Side-chain replacements in a minibinder for a DUF1836 protein

The target is a DUF1836 domain-containing protein from Bacilli: MRLVDELFQIYRDRLTGDEEDLDIIALAVVENNSRQELLNIVKEMNDYELHYFISMYLTETLKEKFASHSGNIDYSHHSKYLH

The starting design is a 70-residue minibinder: SNLTPEQTLAVAQAYAAAGQYIPAYIVAADLLKRLEPKYPEVRRQAEEVLDFLRPRFRRQIRRVRGEPVD

Structure prediction before any mutation:
Amino acid sequence: MRLVDELFQIYRDRLTGDEEDLDIIALAVVENNSRQELLNIVKEMNDYELHYFISMYLTETLKEKFASHSGNIDYSHHSKYLH
Amino acid sequence: SNLTPEQTLAVAQAYAAAGQYIPAYIVAADLLKRLEPKYPEVRRQAEEVLDFLRPRFRRQIRRVRGEPVD
């Protein structure tokens, strides 16, 4: 049985599945599993799931990087982009 | 499974006080899903438990969503 199906069976009768509920379920998985157990979840992903997972991670982390960079624009003669 | 709404609220509050935030959330959210309208004080206090928990989860929730931390 897929992990998502197991989580649904555990929580379907207690939670409504709104965004906050889903964040808490995901947090519970992350907090209650060892590093190896979490890596095994990733190992069992199919290619579509893995591509989605990596894409979402890169999108969210790059979003933060670009937001921080915009706040640090320097008007001097030298651009920090050069190195 | 014969807890009153008031007793169920107390369980959620006890989890929150003990720093067991995920169980506190689940008990409070389940209570709010099931709670009849005739318990407005229980509803208000259960919502206060959730409000107490949300800032404590915010960093970990950002991490699960792939948002960077610092």

All structures and binding outcomes here are computer predictions, not measurements.

How does P68R rate as a change to the binder? Most likely harmful to predicted binding. Binder Pro68 lies in a loop and only grazes target Glu64, and the arginine variant cannot be placed reliably. So faint a contact does not explain the loss.

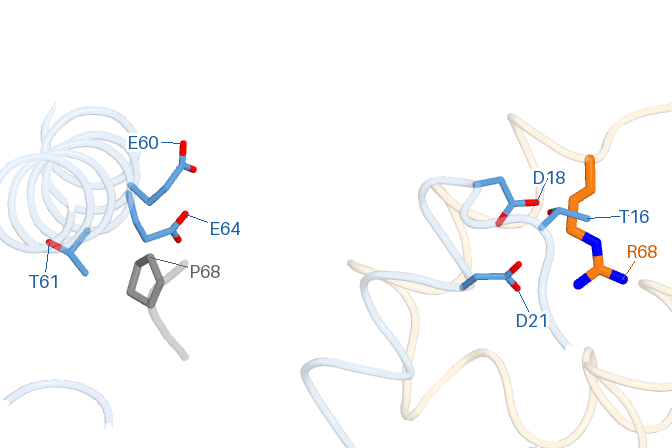
P68R overlaid on the earlier pose, with the old side chain gray, the new one orange and target residues, including Glu64, blue. In every panel, a dashed line is a polar contact in that particular model; a bond that most other predictions lack is treated as absent in the text.

How does binding shift, if at all, with Q60L? It is predicted to shift downward. Gln60, on the binder's third helix, rests against target Leu27. Leucine might seem a natural partner there, yet no dependable complex emerges, perhaps because glutamine's polar tip matters.

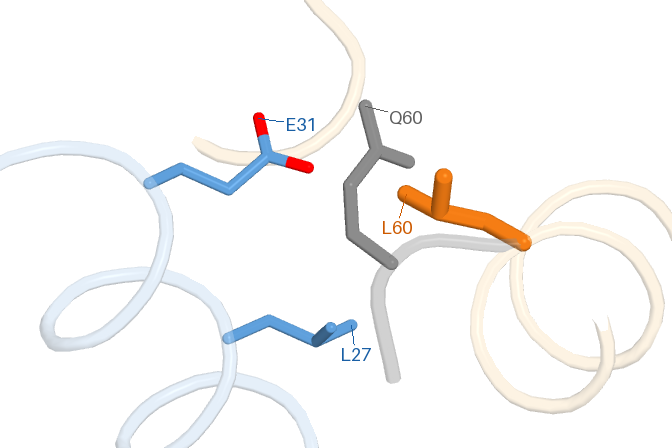
Q60L beside target Leu27 and Glu31.

Is the R34H variant a stronger or weaker binder than the starting design? Stronger, by prediction, and it becomes the working design. On the binder's second helix, both arginine and histidine hydrogen-bond to the backbone of target Asp13. Binder Ile26 loses touch with target Arg14, and binder Arg65 with target Glu19, so the contacts leave the gain unexplained.

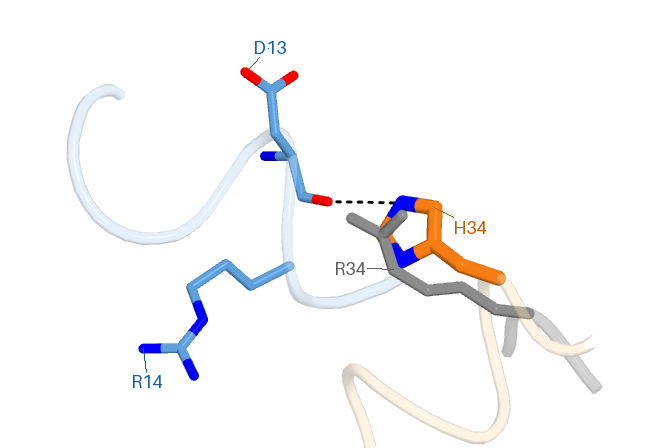
R34H beside target Asp13 and Arg14.

Which label fits R54P: beneficial, detrimental or neutral? Detrimental, by a large predicted margin. Binder Arg54, in the third helix, lies against target Glu20 and forms a salt bridge with it. The proline variant has no trustworthy pose, plausibly because it both removes the charge and disrupts the helix.

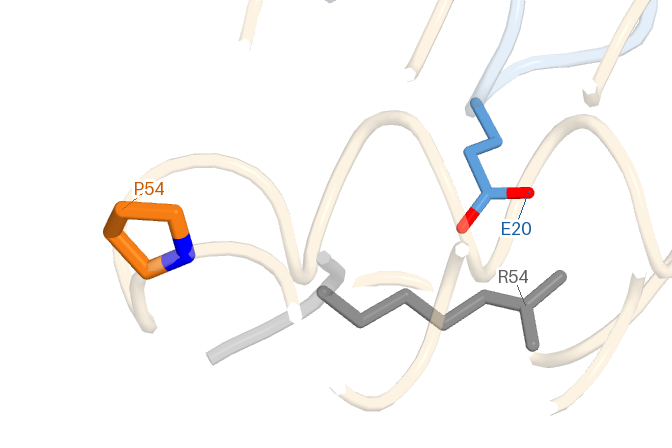
R54P overlaid on the earlier pose, with target Glu20.

How would you rate I61S? Very harmful, according to the prediction. Binder Ile61 sits on the third helix against target Asp23 and Leu27, and with serine the placement becomes uncertain. A small polar side chain probably cannot fill that space.

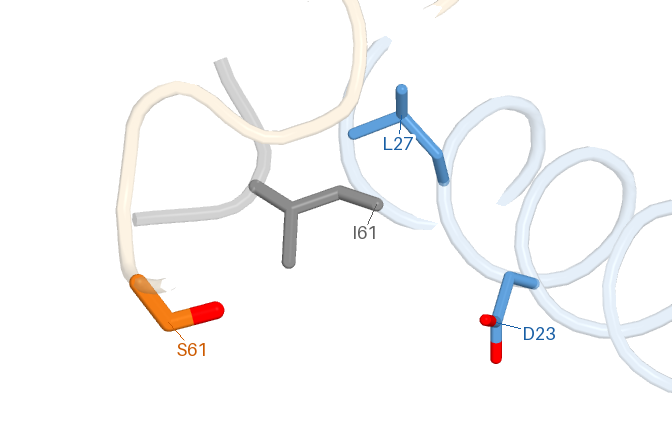
I61S overlaid on the earlier pose, with target Asp23 and Leu27.

Does I26L move binding either way? Modelled binding drops sharply. Binder Ile26, on the second helix, meets target Tyr11, while leucine yields no convincing complex. The two are equal in size and similarly hydrophobic, which suggests that the branching point matters.

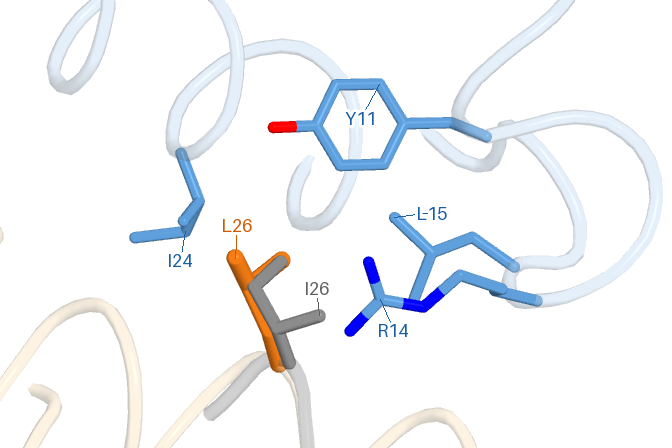
I26L among target Tyr11, Arg14, Leu15 and Ile24.

Is Y25R stronger or weaker than the working design? Weaker, as computed. Binder Tyr25, on the second helix, hydrogen-bonds to target Glu20 and Asp21 and lies against both and Ile24. Arginine keeps the Ile24 contact and forms salt bridges with both acids, but loses the bond to Asp21's backbone. Matching charges apparently cannot make up for the ring's fit.

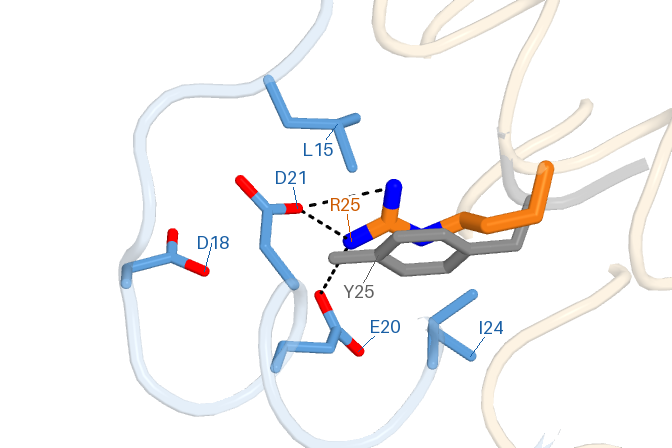
Y25R facing target Glu20, Asp21 and Ile24.

Is R54Y beneficial, detrimental or neutral? Strongly detrimental in the prediction. Tyrosine cannot reproduce the salt bridge to target Glu20, and the variant finds no clear pose. Since tyrosine suits a helix better than proline, this round points to the value of arginine itself.

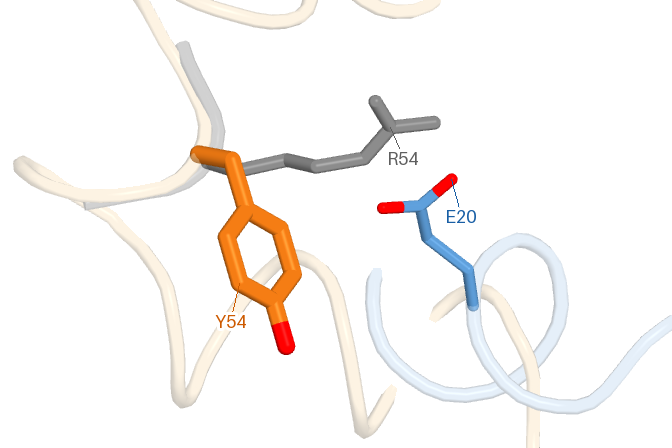
R54Y overlaid on the earlier pose, with target Glu20.

What rating does A29K deserve? Most likely beneficial to computed binding, and it joins the working design. Binder Ala29, on the second helix, scarcely reaches the target. Lysine lies along target Leu15 and forms salt bridges with Asp18, Glu20 and Asp21, a plausible source of the gain. Binder Ile26 also picks up target Arg14 and Leu15, and binder Arg63 pairs with target Glu31.

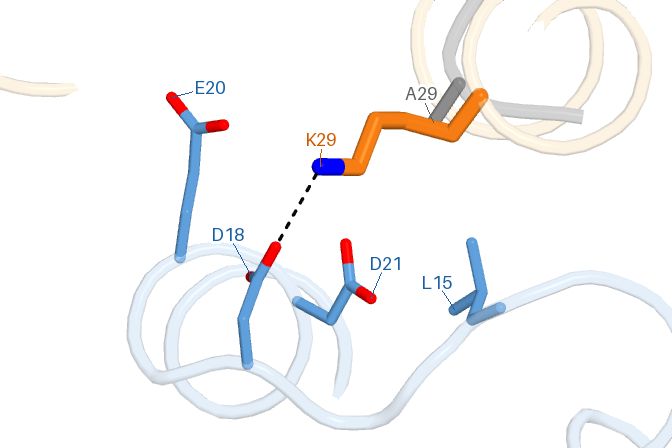
A29K among target Leu15, Asp18, Glu20 and Asp21.

Which way, if any, does binding go with I26R? Steeply downward, by prediction. Binder Ile26 now nestles against target Tyr11, Arg14 and Leu15, and the arginine variant cannot be positioned with confidence. A long, positive side chain probably fits poorly here, especially beside Arg14.

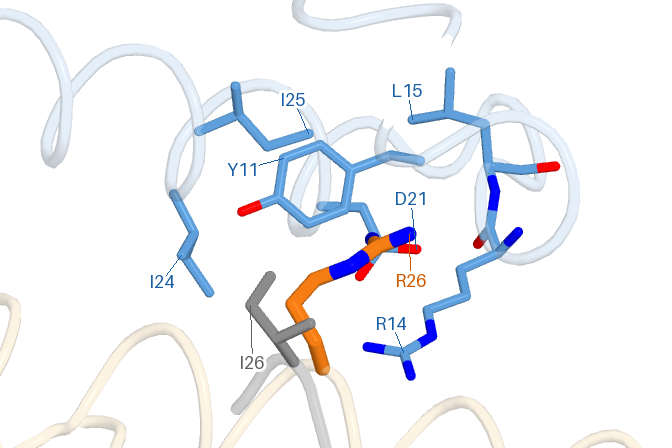
I26R among target Tyr11, Arg14, Leu15 and Asp21.

Does I26V make a stronger or weaker binder? Neither: it is predicted to be about on par, so binder Ile26 stays. Valine touches target Arg14 but gives up Tyr11 and Leu15. Like isoleucine, and unlike leucine or arginine, it branches at the beta carbon, which may be the shape this site needs.

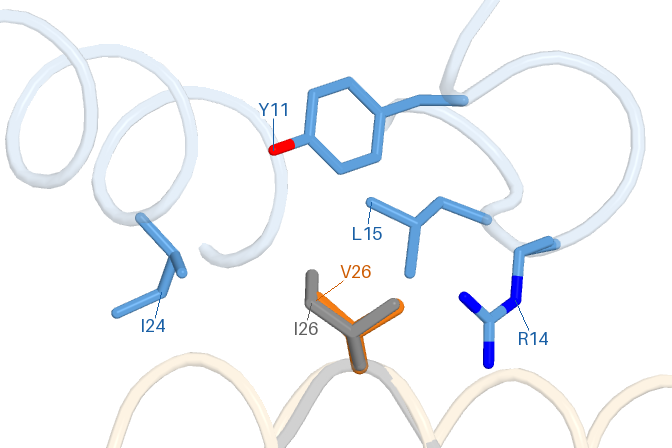
I26V among target Tyr11, Arg14, Leu15 and Ile24.

Would you call Q60Y beneficial, detrimental or neutral? Neutral in the computed ranking, and it is not kept. Tyrosine leans on target Leu27 as glutamine does. Both have a polar end that leucine lacks, though the contacts do not show why that should help.

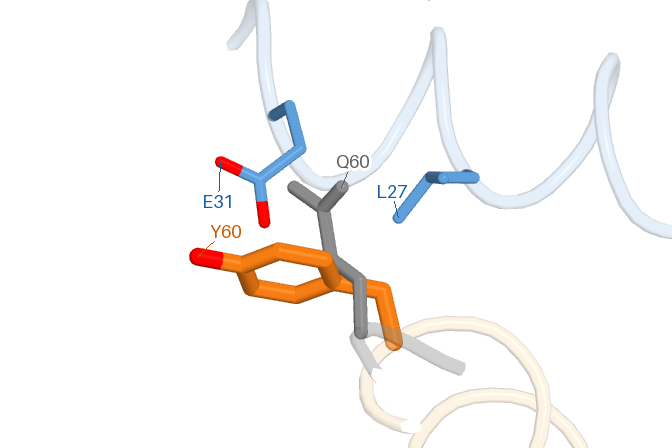
Q60Y near target Leu27 and Glu31, with the old binder overlaid on the new pose.

How does I61Y rate? Most likely neutral for predicted binding, so binder Ile61 remains. Tyrosine keeps contact with target Asp23 and adds Ile24, while binder Arg65 loses its salt bridge to Asp23. Set beside serine, this suggests that the position needs bulk more than one exact shape.

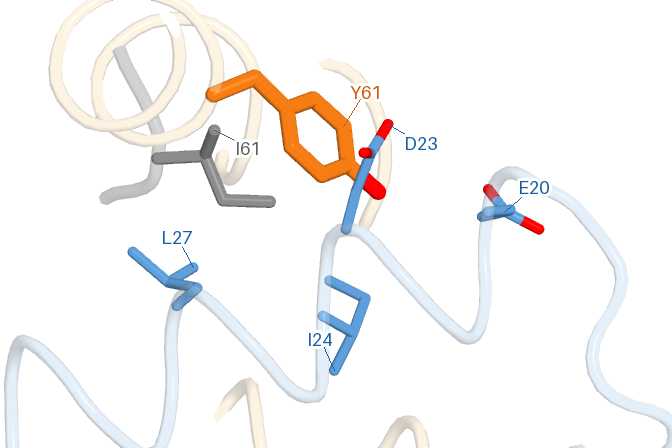
I61Y beside target Asp23, Ile24 and Leu27.

What happens to binding with K29T? It is expected to fall a long way. The replacement removes the lysine that reaches target Leu15, Asp18, Glu20 and Asp21, and no reliable pose remains. Alanine holds a pose without those salt bridges, so threonine's branched shape may carry a cost of its own.

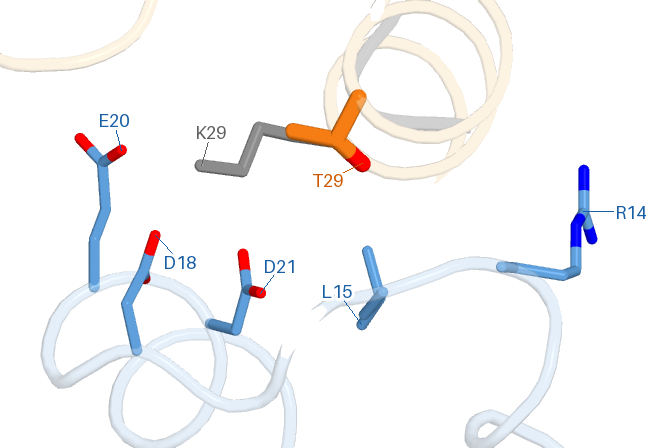
K29T overlaid on the earlier pose, with target Leu15, Asp18, Glu20 and Asp21.

Is D30E stronger or weaker than the working design? About level in predicted strength, and it is set aside. On the binder's second helix, either acid rests against target Arg14 and forms a salt bridge with it. Binder Ile26 loses Arg14 and binder Arg63 loses target Glu31, at no evident cost.

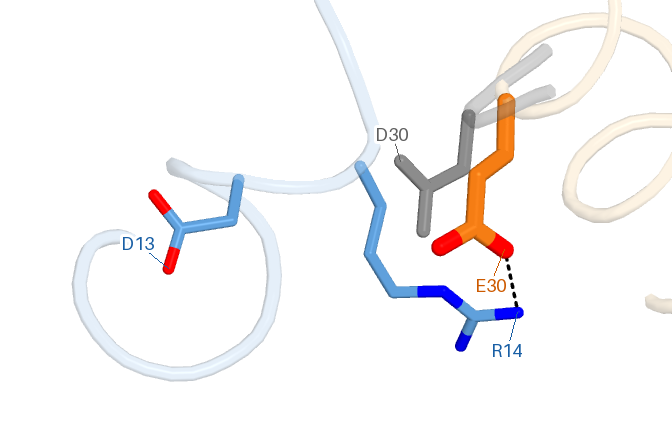
D30E beside target Asp13 and Arg14.

Beneficial, detrimental or neutral: which describes F57L? Beneficial, as modelled, and it is carried forward. Binder Phe57, on the third helix, covers target Ile24 and Leu27. Leucine touches only Ile24, while binder Ile61 gains Leu27. The smaller side chain may let the helix settle better on this hydrophobic patch.

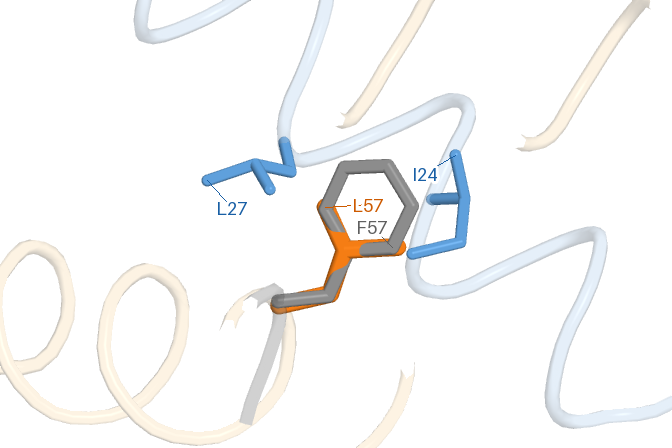
F57L beside target Ile24 and Leu27.

How should R65G be rated? Most likely harmful to computed binding. Binder Arg65, on the third helix, forms a salt bridge with target Asp23, whereas glycine makes no lasting contact. The lost pairing and a looser helix could both contribute.

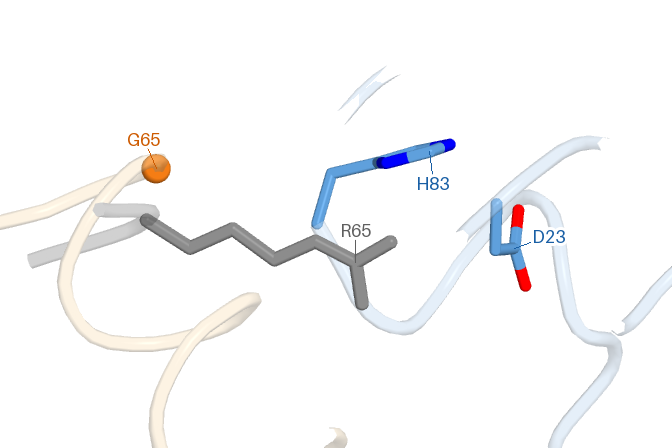
R65G with target Asp23 and His83.

Does binding shift with R54E? It shifts downward in the prediction. Glutamate only brushes target Glu20, arginine's former partner, and the like charges probably repel. Binder Tyr25 also loses its hydrogen bond to Glu20. The contacts do not explain why proline and tyrosine fare worse still.

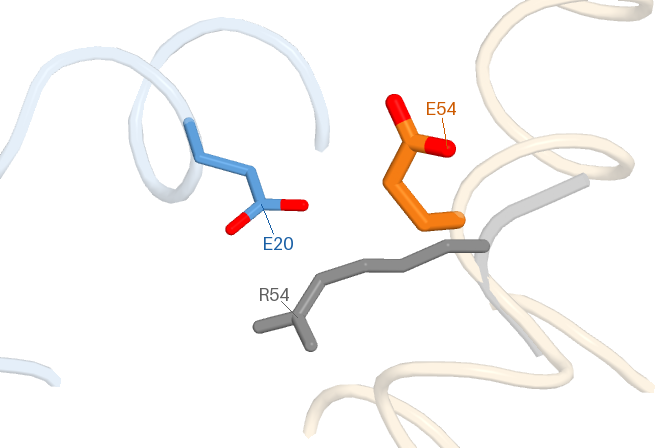
R54E beside target Glu20.

Is the D30S variant stronger or weaker? Neither, as predicted binding is about the same, and binder Asp30 stays. Serine loses the salt bridge to target Arg14 but keeps the packing and the backbone-to-backbone hydrogen bond that aspartate now makes with it. The charge therefore seems dispensable.

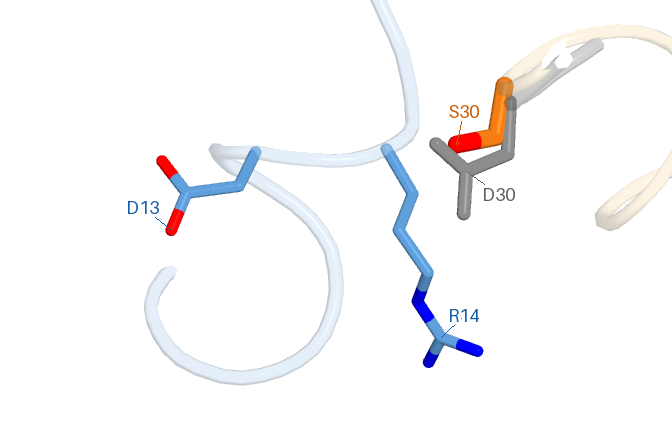
D30S beside target Asp13 and Arg14.

The best design carries R34H, A29K and F57L, has a confidently modelled interface and ranks far above the start in predicted binding: SNLTPEQTLAVAQAYAAAGQYIPAYIVAKDLLKHLEPKYPEVRRQAEEVLDFLRPRLRRQIRRVRGEPVD

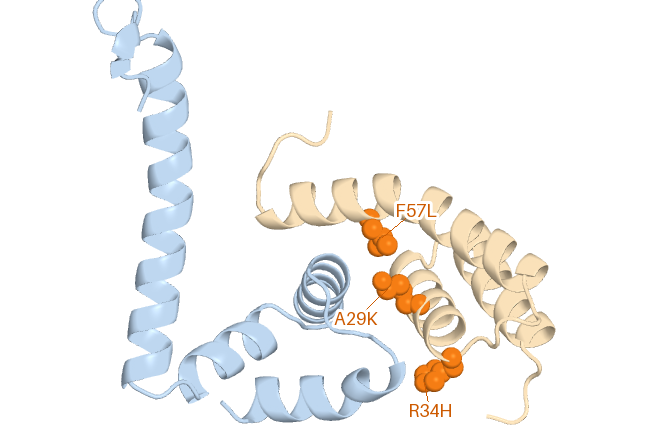
The final complex, with the target pale blue, the binder pale orange and side chains that differ from the start as orange spheres.

The predictions favor a binder that meets the target's acidic patch with well-placed positive charges: Lys29 for target Asp18, Glu20 and Asp21, Arg54 for target Glu20, and Arg65 for target Asp23. At binder position 25, however, they prefer tyrosine to arginine.

For packing, they favor beta-branched isoleucine or valine at binder position 26, leucine over phenylalanine at 57, a bulky residue at 61, and glutamine or tyrosine at 60. Histidine is preferred to arginine at 34, while 30 accepts aspartate, glutamate or serine. Binder Ile22, Lys33 and Val64 also touch the target, but no round tests them.

They disfavor leucine or arginine at binder position 26, threonine at 29, every replacement tried at 54, leucine at 60, serine at 61, glycine at 65 and arginine at 68.